# Mutating a minibinder against the UPF0303 protein CLV28_1370

The target was the UPF0303 protein CLV28_1370 from Actinomycetes, or possibly one domain of it.

Target sequence: MPAPEPQTLEHVENELRELTFTTFTHEDAWRLGCLLVEMATEREHPVAIDVRRGHQQVFHAALEGSTPDNDSWIVRKVRVVERFGAASYVMNLRAQARGVSFTEWQQLPWQEYAAAGGAVPVVVEGVGPVGVVTVSGLRQEEDHALVVEAMRIHMAGEQD

The starting design, a 64-residue minibinder: MSQERQYAFEDLFYEAVGLGKTDEEIAELLTEEFSRDEFKVIKEQAGNHGEFWMYNVVKAILSQ

A model of the two together, with the target as the first chain:
């Protein structure tokens, strides 16, 4: 697979800095999960969707065509976000920029951690990271983009 | 390719990486245990998940 352009990491990092929530309640997490289900269903995406607040799984859905393997990838992506405070796609891109696999770079077991795009921290203004939104089932950049898109739609509704 | 075979592949690959083996040494180990059809499956999955080191090793094997 081709190496990402150098500006890809910078763009993704800038994009994520702008995704700051005002609040993230159980209801917020549930509604965000439902939004992802609606978006993925319309697009016929065979994905699993997971939303966590703190360490509590508030929402999990396995859409048609997803598999138990997707659930395993979700857990492994979430662990990356929880450990590093960064989206799993960011950690993937950082490893690529360094020219070394993530697991070798960080000396972490591959069975438990996956630096593949699709898990994004929920950051609340004045509080910091409080949750994780995850999609698994598409190419890593598409999993990541779907989460970011859903977060933006959700946040736009916060301002209304 | 069964899920058990995929896990066996990842175990062998990451064990070899952890032992400091070169890409060529890793490719030799993998070729002894896995078929060309299995490499095609692994390549697609590694690409989808952004596992660039695994992807590049398997791509090199398939280019032979």
């Amino acid at each position: 697979m081709p190496a990402p352009e150098p500006q890809t990491l910078e763009h993704v990092e800038n994009e994520l800095r702008e995704l700051t929530f005002t609040t993230f309640t159980h209801e917020d997490a549930w509604r965000l999960g439902c939004l992802l289900v609606e978006m993925a269903t319309e697009r016929e995406h065979p994905v699993a969707i997971d939303v966590r607040r703190g360490h509590q799984q508030v929402f999990h859905a396995a859409l048609e065509g997803s598999t138990p393997d997707n659930d395993s990838w979700i857990v492994r992506k979430v662990r990356v976000v929880e450990r590093f405070g960064a989206a799993s796609y960011v950690m993937n891109l950082r490893a690529q920029a360094r020219g070394v696999s993530f697991t070798e770079w960080q000396q972490l077991p591959w069975q438990e951690y996956a630096a593949a795009g699709g898990a994004v921290p929920v950051v609340v203004e004045g509080v910091g990271p409080v949750g994780v939104v995850t999609v698994s089932g598409l190419r890593q950049e598409e999993d990541h983009a779907l989460v970011v898109e859903a977060m933006r739609i959700h946040m736009a509704g916060e301002q209304d | 390719m069964s899920q058990e075979r995929q896990y066996a592949f990842e175990d062998l690959f990451y064990e070899a990486v952890g032992l400091g083996k070169t890409d060529e040494e890793i490719a030799e180990l993998l070729t002894e245990e896995f078929s060309r059809d299995e490499f095609k499956v692994i390549k697609e999955q590694a690409g989808n998940h952004g596992e660039f080191w695994m992807y590049n090793v398997v791509k090199a094997i398939l280019s032979q």

The site spanned helices and loops of the target. It included two tryptophans, W73 and W110, a stretch from N92 to E104, the region around Q140, and the N-terminal M1. The binder faced it with helices 1, 3 and 4 and the loop joining the last two. All structures and changes in binding described here were predicted by computation, and none was measured.

## E10R

Replacing E10 in binder helix 1 with arginine greatly improved predicted binding over the starting design. Both side chains rested against target W110, but arginine can form a cation–π interaction with an indole ring, which may explain the gain. Contacts also appeared between binder Y7 and target Q111, binder H49 and target A116, and binder F52 and target M1. This mutant became the best design so far.

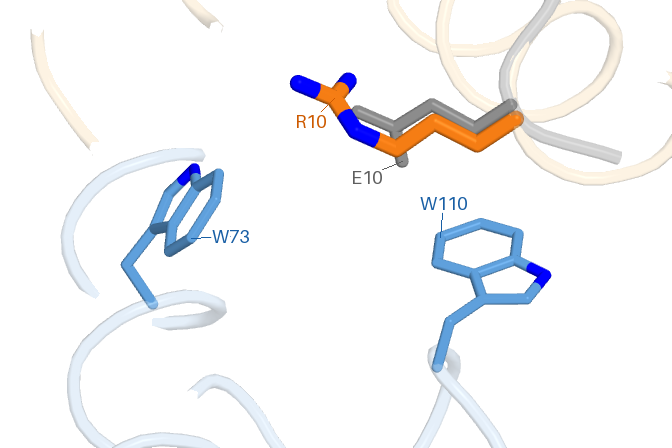
E10R, with the old side chain in gray, the new one in orange, and target W73 and W110 in blue. Throughout, dashed lines are the polar contacts of just the one model drawn; the description keeps to bonds found in a majority of the models.

## R10I

With isoleucine in place of the new R10, predicted binding was greatly reduced. Arginine had lain against target W110, whereas this mutant could not be placed reliably on the target. Even glutamate had allowed that contact, so a short, branched hydrocarbon seemed a poor match for the site. R10 was kept.

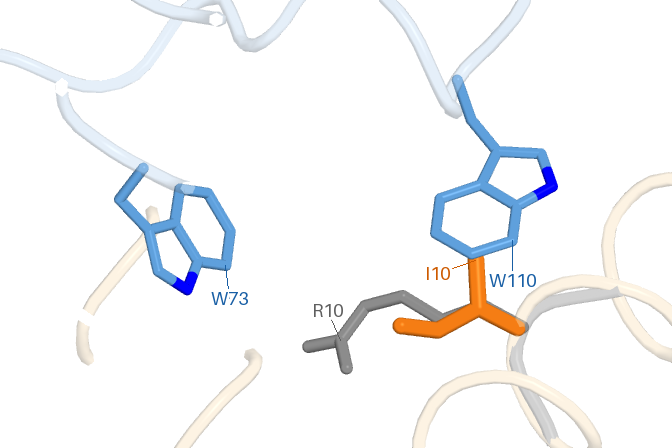
R10I laid onto the earlier design's pose, with target W73 and W110.

## F52N

The mutation F52N, in binder helix 4, sharply reduced predicted binding. The phenyl ring had nestled among target M1, A95, Q96, G99, V100 and S101, and without it no dependable complex emerged. Asparagine, being smaller and polar, probably could not cover that broad surface.

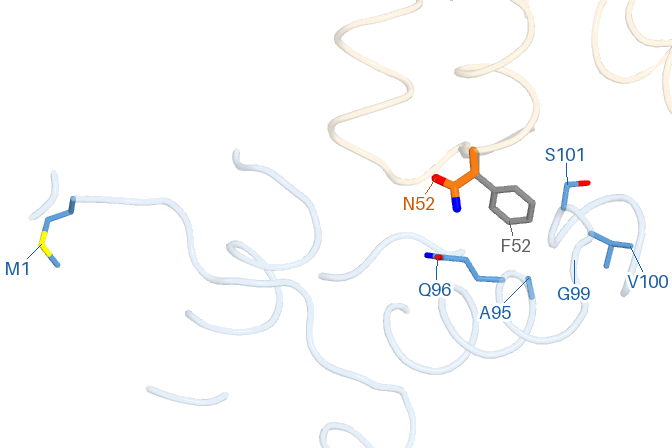
F52N with target M1, A95, Q96, G99, V100 and S101.

## G50H

Predicted binding was greatly reduced when G50, in the binder loop between helices 3 and 4, became histidine. The glycine backbone had hydrogen-bonded to target N92, and the mutant had no well-defined binding mode. Glycine permits close approaches and unusual backbone angles, either of which a bulky side chain might have prevented.

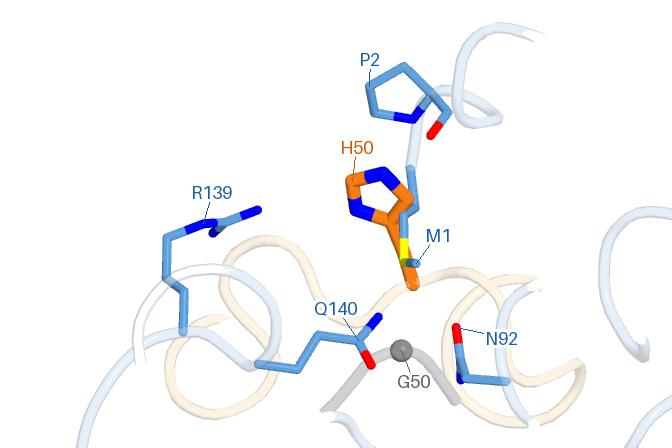
G50H laid onto the earlier design's pose, with target M1, P2, N92, R139 and Q140.

## F52S

Serine in place of binder F52 left predicted binding greatly reduced. The ring's contacts with target M1 and the patch between A95 and S101 gave way to an uncertain placement of the whole binder. Together with asparagine, serine suggested that a small polar group could not replace a large nonpolar one here.

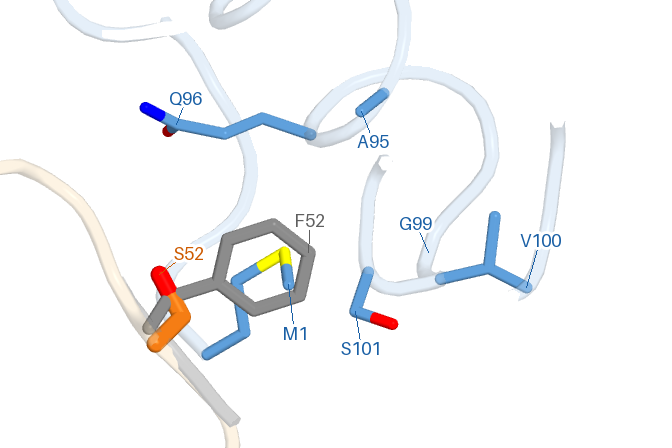
F52S with target M1, A95, Q96, G99, V100 and S101.

## W53R

Changing W53 in binder helix 4 to arginine improved predicted binding. Tryptophan had leaned on target S101 and E104, while arginine formed a salt bridge with E104, plausibly a better use of an acidic neighbor. Binder Y14 also reached target T103, and binder H49 lost touch with target A116. W53R was carried forward with E10R.

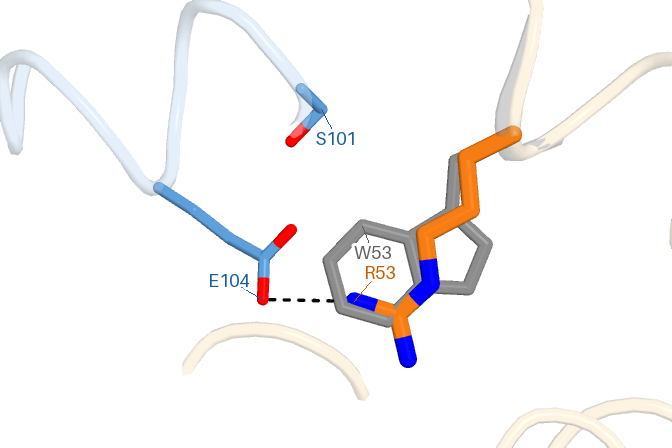
W53R with target S101 and E104.

## Y14R

The Y14R mutant, altered in binder helix 1, showed greatly reduced predicted binding. Tyrosine had lain against target T103 and W110, but with arginine no convincing arrangement was found. The benefit of arginine beside W110 at binder position 10 thus did not extend one helical turn along, perhaps because the tyrosine ring supplied a fit that arginine could not.

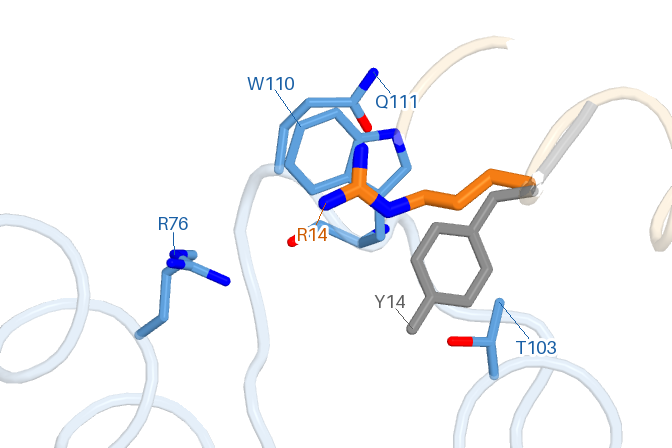
Y14R laid onto the earlier design's pose, with target R76, T103, W110 and Q111.

## G47D

Predicted binding was improved by G47D in binder helix 3. Glycine had only grazed target M1, whereas aspartate made a salt bridge with target R139, and binder H49 regained its contact with target A116. The new charge pair, at a position that had offered almost nothing, was the likeliest cause. G47D joined E10R and W53R in the best design so far.

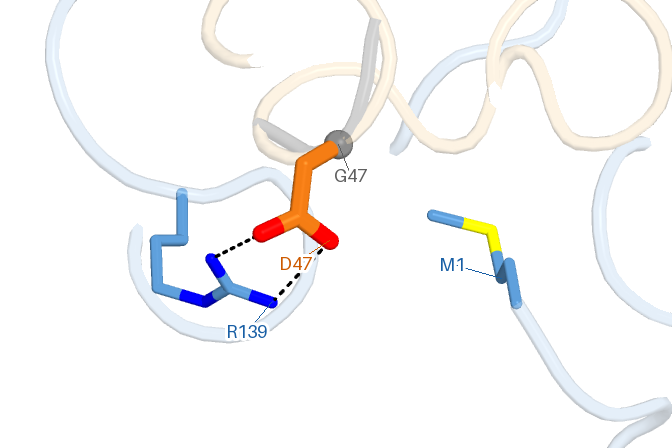
G47D with target M1 and R139.

## I42M

Methionine in place of I42, also in binder helix 3, improved predicted binding. Neither residue made a lasting contact with the target. Elsewhere, binder R10 came to rest on target W73, while contacts of binder N48 with target R139 and binder H49 with target A116 were lost. A small shift in helix packing was possible, but the contacts did not clearly explain the gain. I42M was retained in the best design so far.

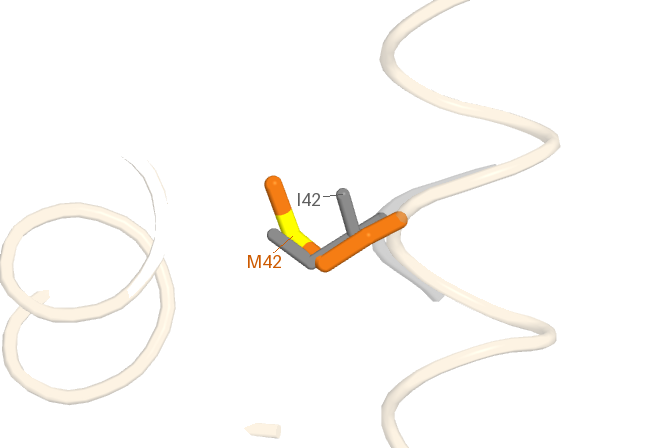
I42M, with no target residue near enough to be drawn.

## Y7D

Predicted binding was essentially unchanged by Y7D in binder helix 1. Tyrosine had touched target W110 and Q111, and aspartate kept only W110, while binder Q3 gained a hydrogen bond to target D69. The aromatic ring appeared dispensable, but the mutation brought no advantage and was not kept.

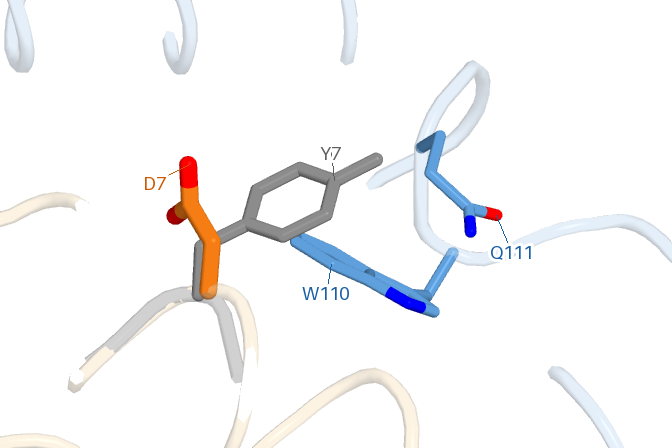
Y7D with target W110 and Q111.

## V17L

Enlarging V17 in binder helix 1 to leucine left predicted binding about the same. Both side chains sat against target E104. The extra carbon found no new partner, which probably explained the lack of effect, and valine stayed.

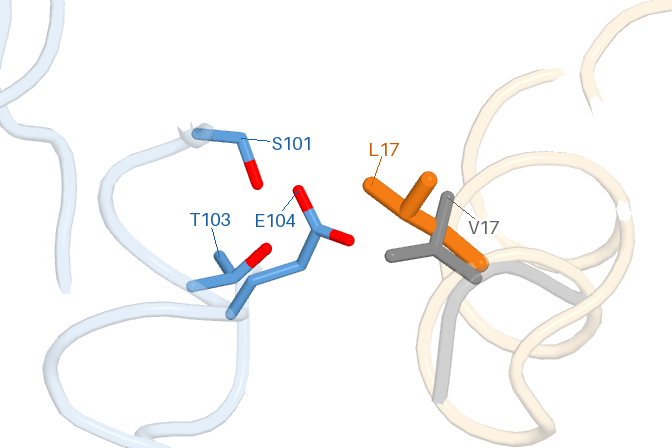
V17L with target S101, T103 and E104.

## Y7S

When binder Y7 became serine, predicted binding was effectively unchanged. Serine merely brushed target W110, where tyrosine had lain against both W110 and Q111. Losing so much side chain at no clear cost suggested that these contacts contributed little. Y7 remained.

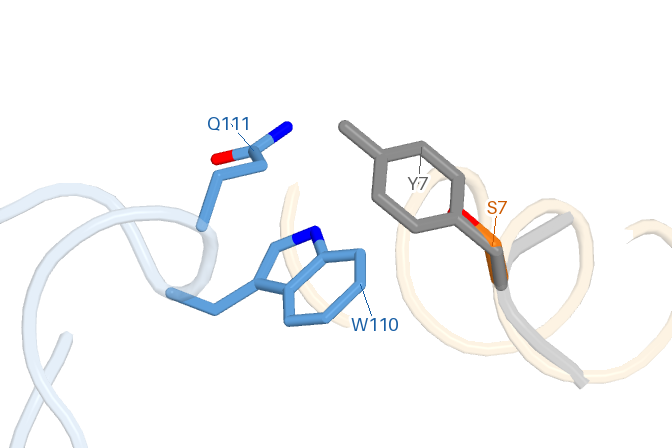
Y7S with target W110 and Q111.

## Y14L

Leucine in place of binder Y14 reduced predicted binding. In the best design so far, tyrosine rested on target W110. Leucine touched both T103 and W110, and binder H49 regained target A116, yet the added contacts did not help. A flat aromatic ring may have suited the tryptophan better than a branched aliphatic group.

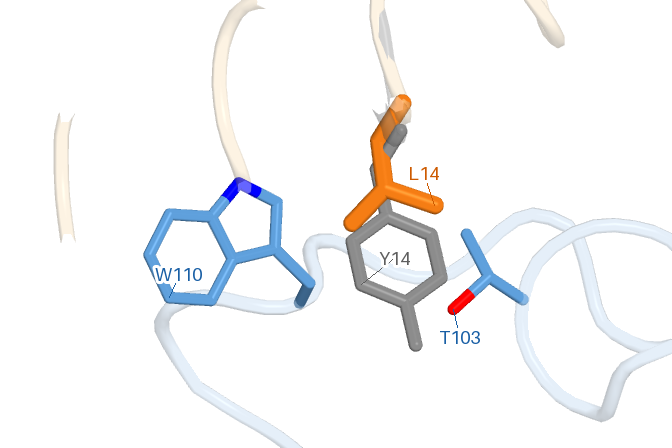
Y14L with target T103 and W110.

## E51Y

The binder loop mutation E51Y greatly reduced predicted binding. Glutamate had only skimmed target M1 and W73, while tyrosine settled against W73. Binder N48 gained a hydrogen bond to target R139, and binder H49 gained a backbone hydrogen bond to target N92 and a contact with target A116. However, binder R10 lost target W73 and binder F52 lost target A95. The ring may have disturbed better interactions, or the missing negative charge may have mattered.

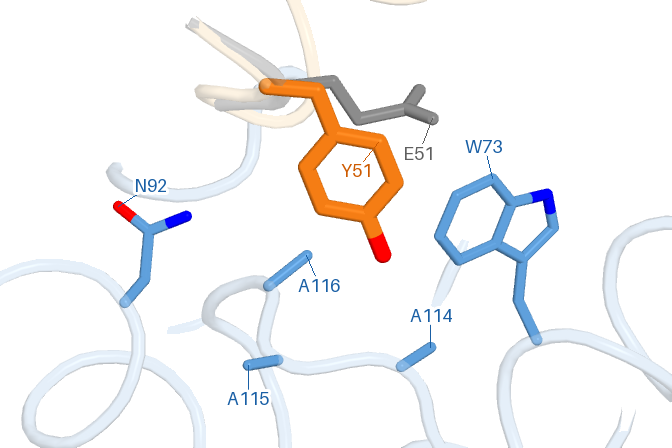
E51Y with target W73, N92, A114, A115 and A116.

## D11E

Lengthening D11 in binder helix 1 to glutamate left predicted binding roughly unchanged. Aspartate had hydrogen-bonded to target W110 and Q111 and lain against W110, which glutamate hardly reached. Those bonds may have added little net stability, as is common when water competes for the same groups. D11 was retained.

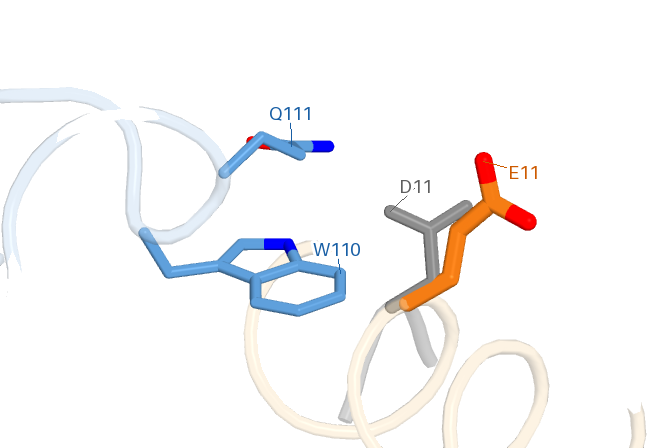
D11E with target W110 and Q111.

## E51L

With leucine at binder position 51, predicted binding was greatly reduced. Like glutamate, leucine made only glancing contact with target M1 and W73. As in E51Y, binder N48 gained a hydrogen bond to target R139 and binder H49 met target A116, while binder R10 lost target W73. An aromatic ring was therefore not needed to do the damage. Glutamate might have helped to position R10 or the loop, although its own target contacts did not explain its importance.

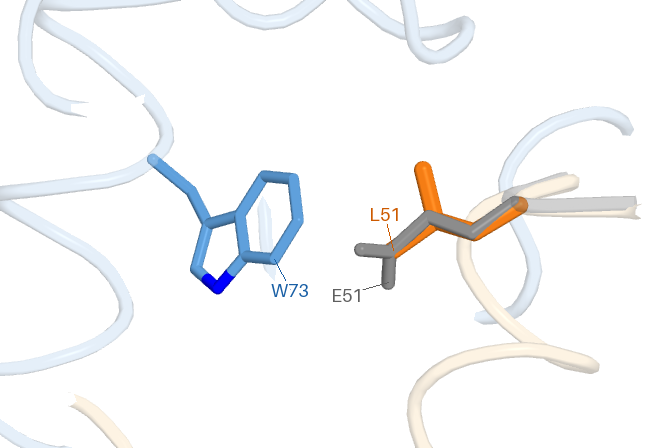
E51L with target W73.

## Y55F

Removing the hydroxyl of Y55 in binder helix 4, through Y55F, made no appreciable difference to predicted binding. The hydrogen bond to the backbone of target M1 disappeared, but the ring still lay against that residue. The hydroxyl seemed unnecessary, though with nothing gained the mutation was not adopted.

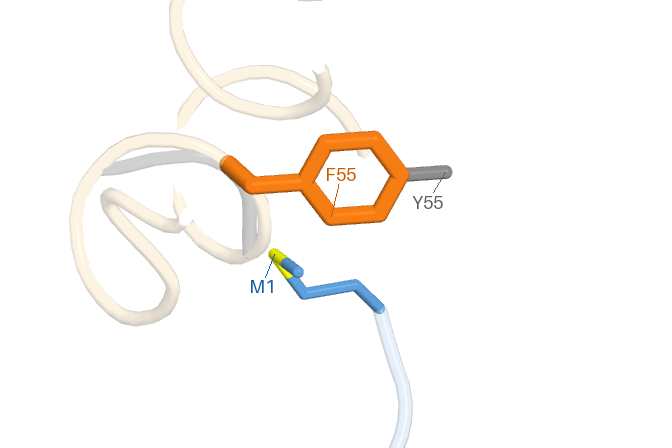
Y55F with target M1.

## Y14K

Predicted binding was reduced when binder Y14 became lysine. Lysine preserved the contact with target W110, and it also touched and hydrogen-bonded to target T103. Since leucine and arginine had lost ground too, the missing aromatic side chain was a likelier common cause than charge. The contacts did not show why arginine fared worse than lysine.

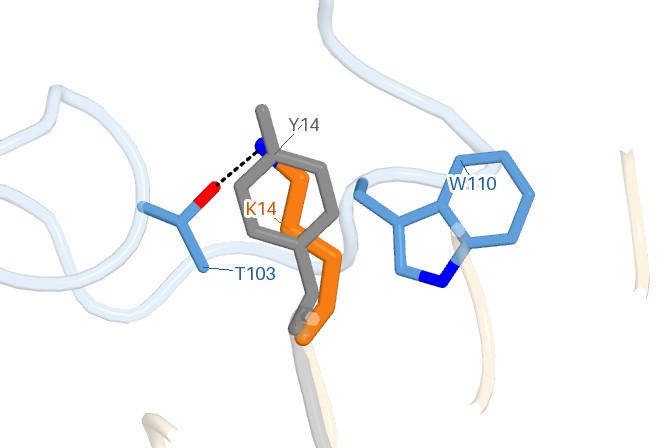
Y14K with target T103 and W110.

## Y7V

Valine at binder position 7 left predicted binding much as it was. It kept tyrosine's contact with target W110 but not Q111, and binder Q3 again hydrogen-bonded to target D69. Acidic, small polar and branched nonpolar residues had all been tolerated here, as expected of a peripheral position. The mutation was not carried forward.

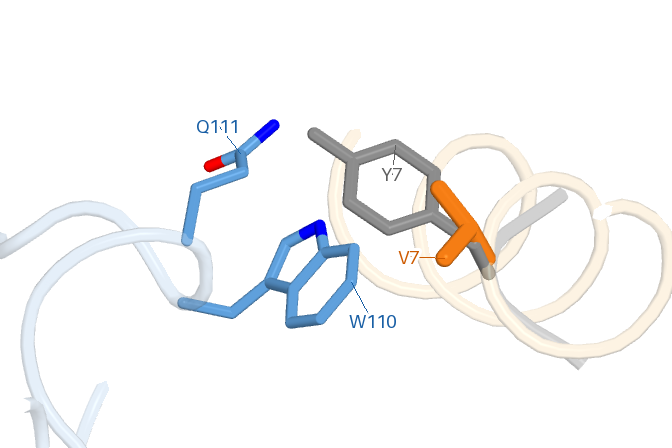
Y7V with target W110 and Q111.

## The final design and the target's preferences

The best design overall combined E10R, I42M, G47D and W53R. Its interface was modelled with confidence, and its predicted binding was greatly improved over the start.

Final sequence: MSQERQYAFRDLFYEAVGLGKTDEEIAELLTEEFSRDEFKVMKEQADNHGEFRMYNVVKAILSQ

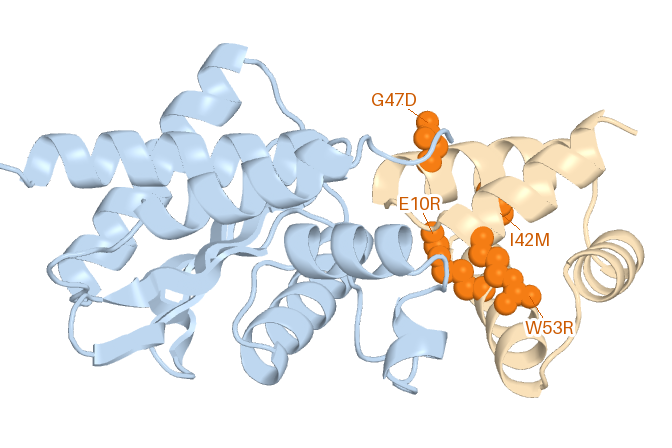
The final complex, with the target in pale blue, the binder in pale orange, and the side chains that differ from the start as orange spheres.

The predictions favored an interface carried by binder positions 10, 14 and 50 to 52. Position 10 did best with arginine, lying against target W73 and W110, and position 14 with an aromatic tyrosine beside W110. Position 52 called for the large nonpolar ring of phenylalanine, set among target M1, A95, Q96, V100 and S101. The binder loop did best with G50, whose backbone bonded to target N92, and with E51, despite its scant contact.

Around these, the predictions favored complementary charges: binder D47 opposite target R139, and binder R53 opposite target E104. Methionine was preferred to isoleucine at binder position 42, apparently indirectly. Binder position 7 accepted varied side chains, and positions 11, 17 and 55 each tolerated the conservative mutation tried.

The binder changes to avoid, according to the predictions, were isoleucine at 10, leucine, lysine or arginine at 14, a bulky residue such as histidine at 50, tyrosine or leucine at 51, and small polar residues at 52.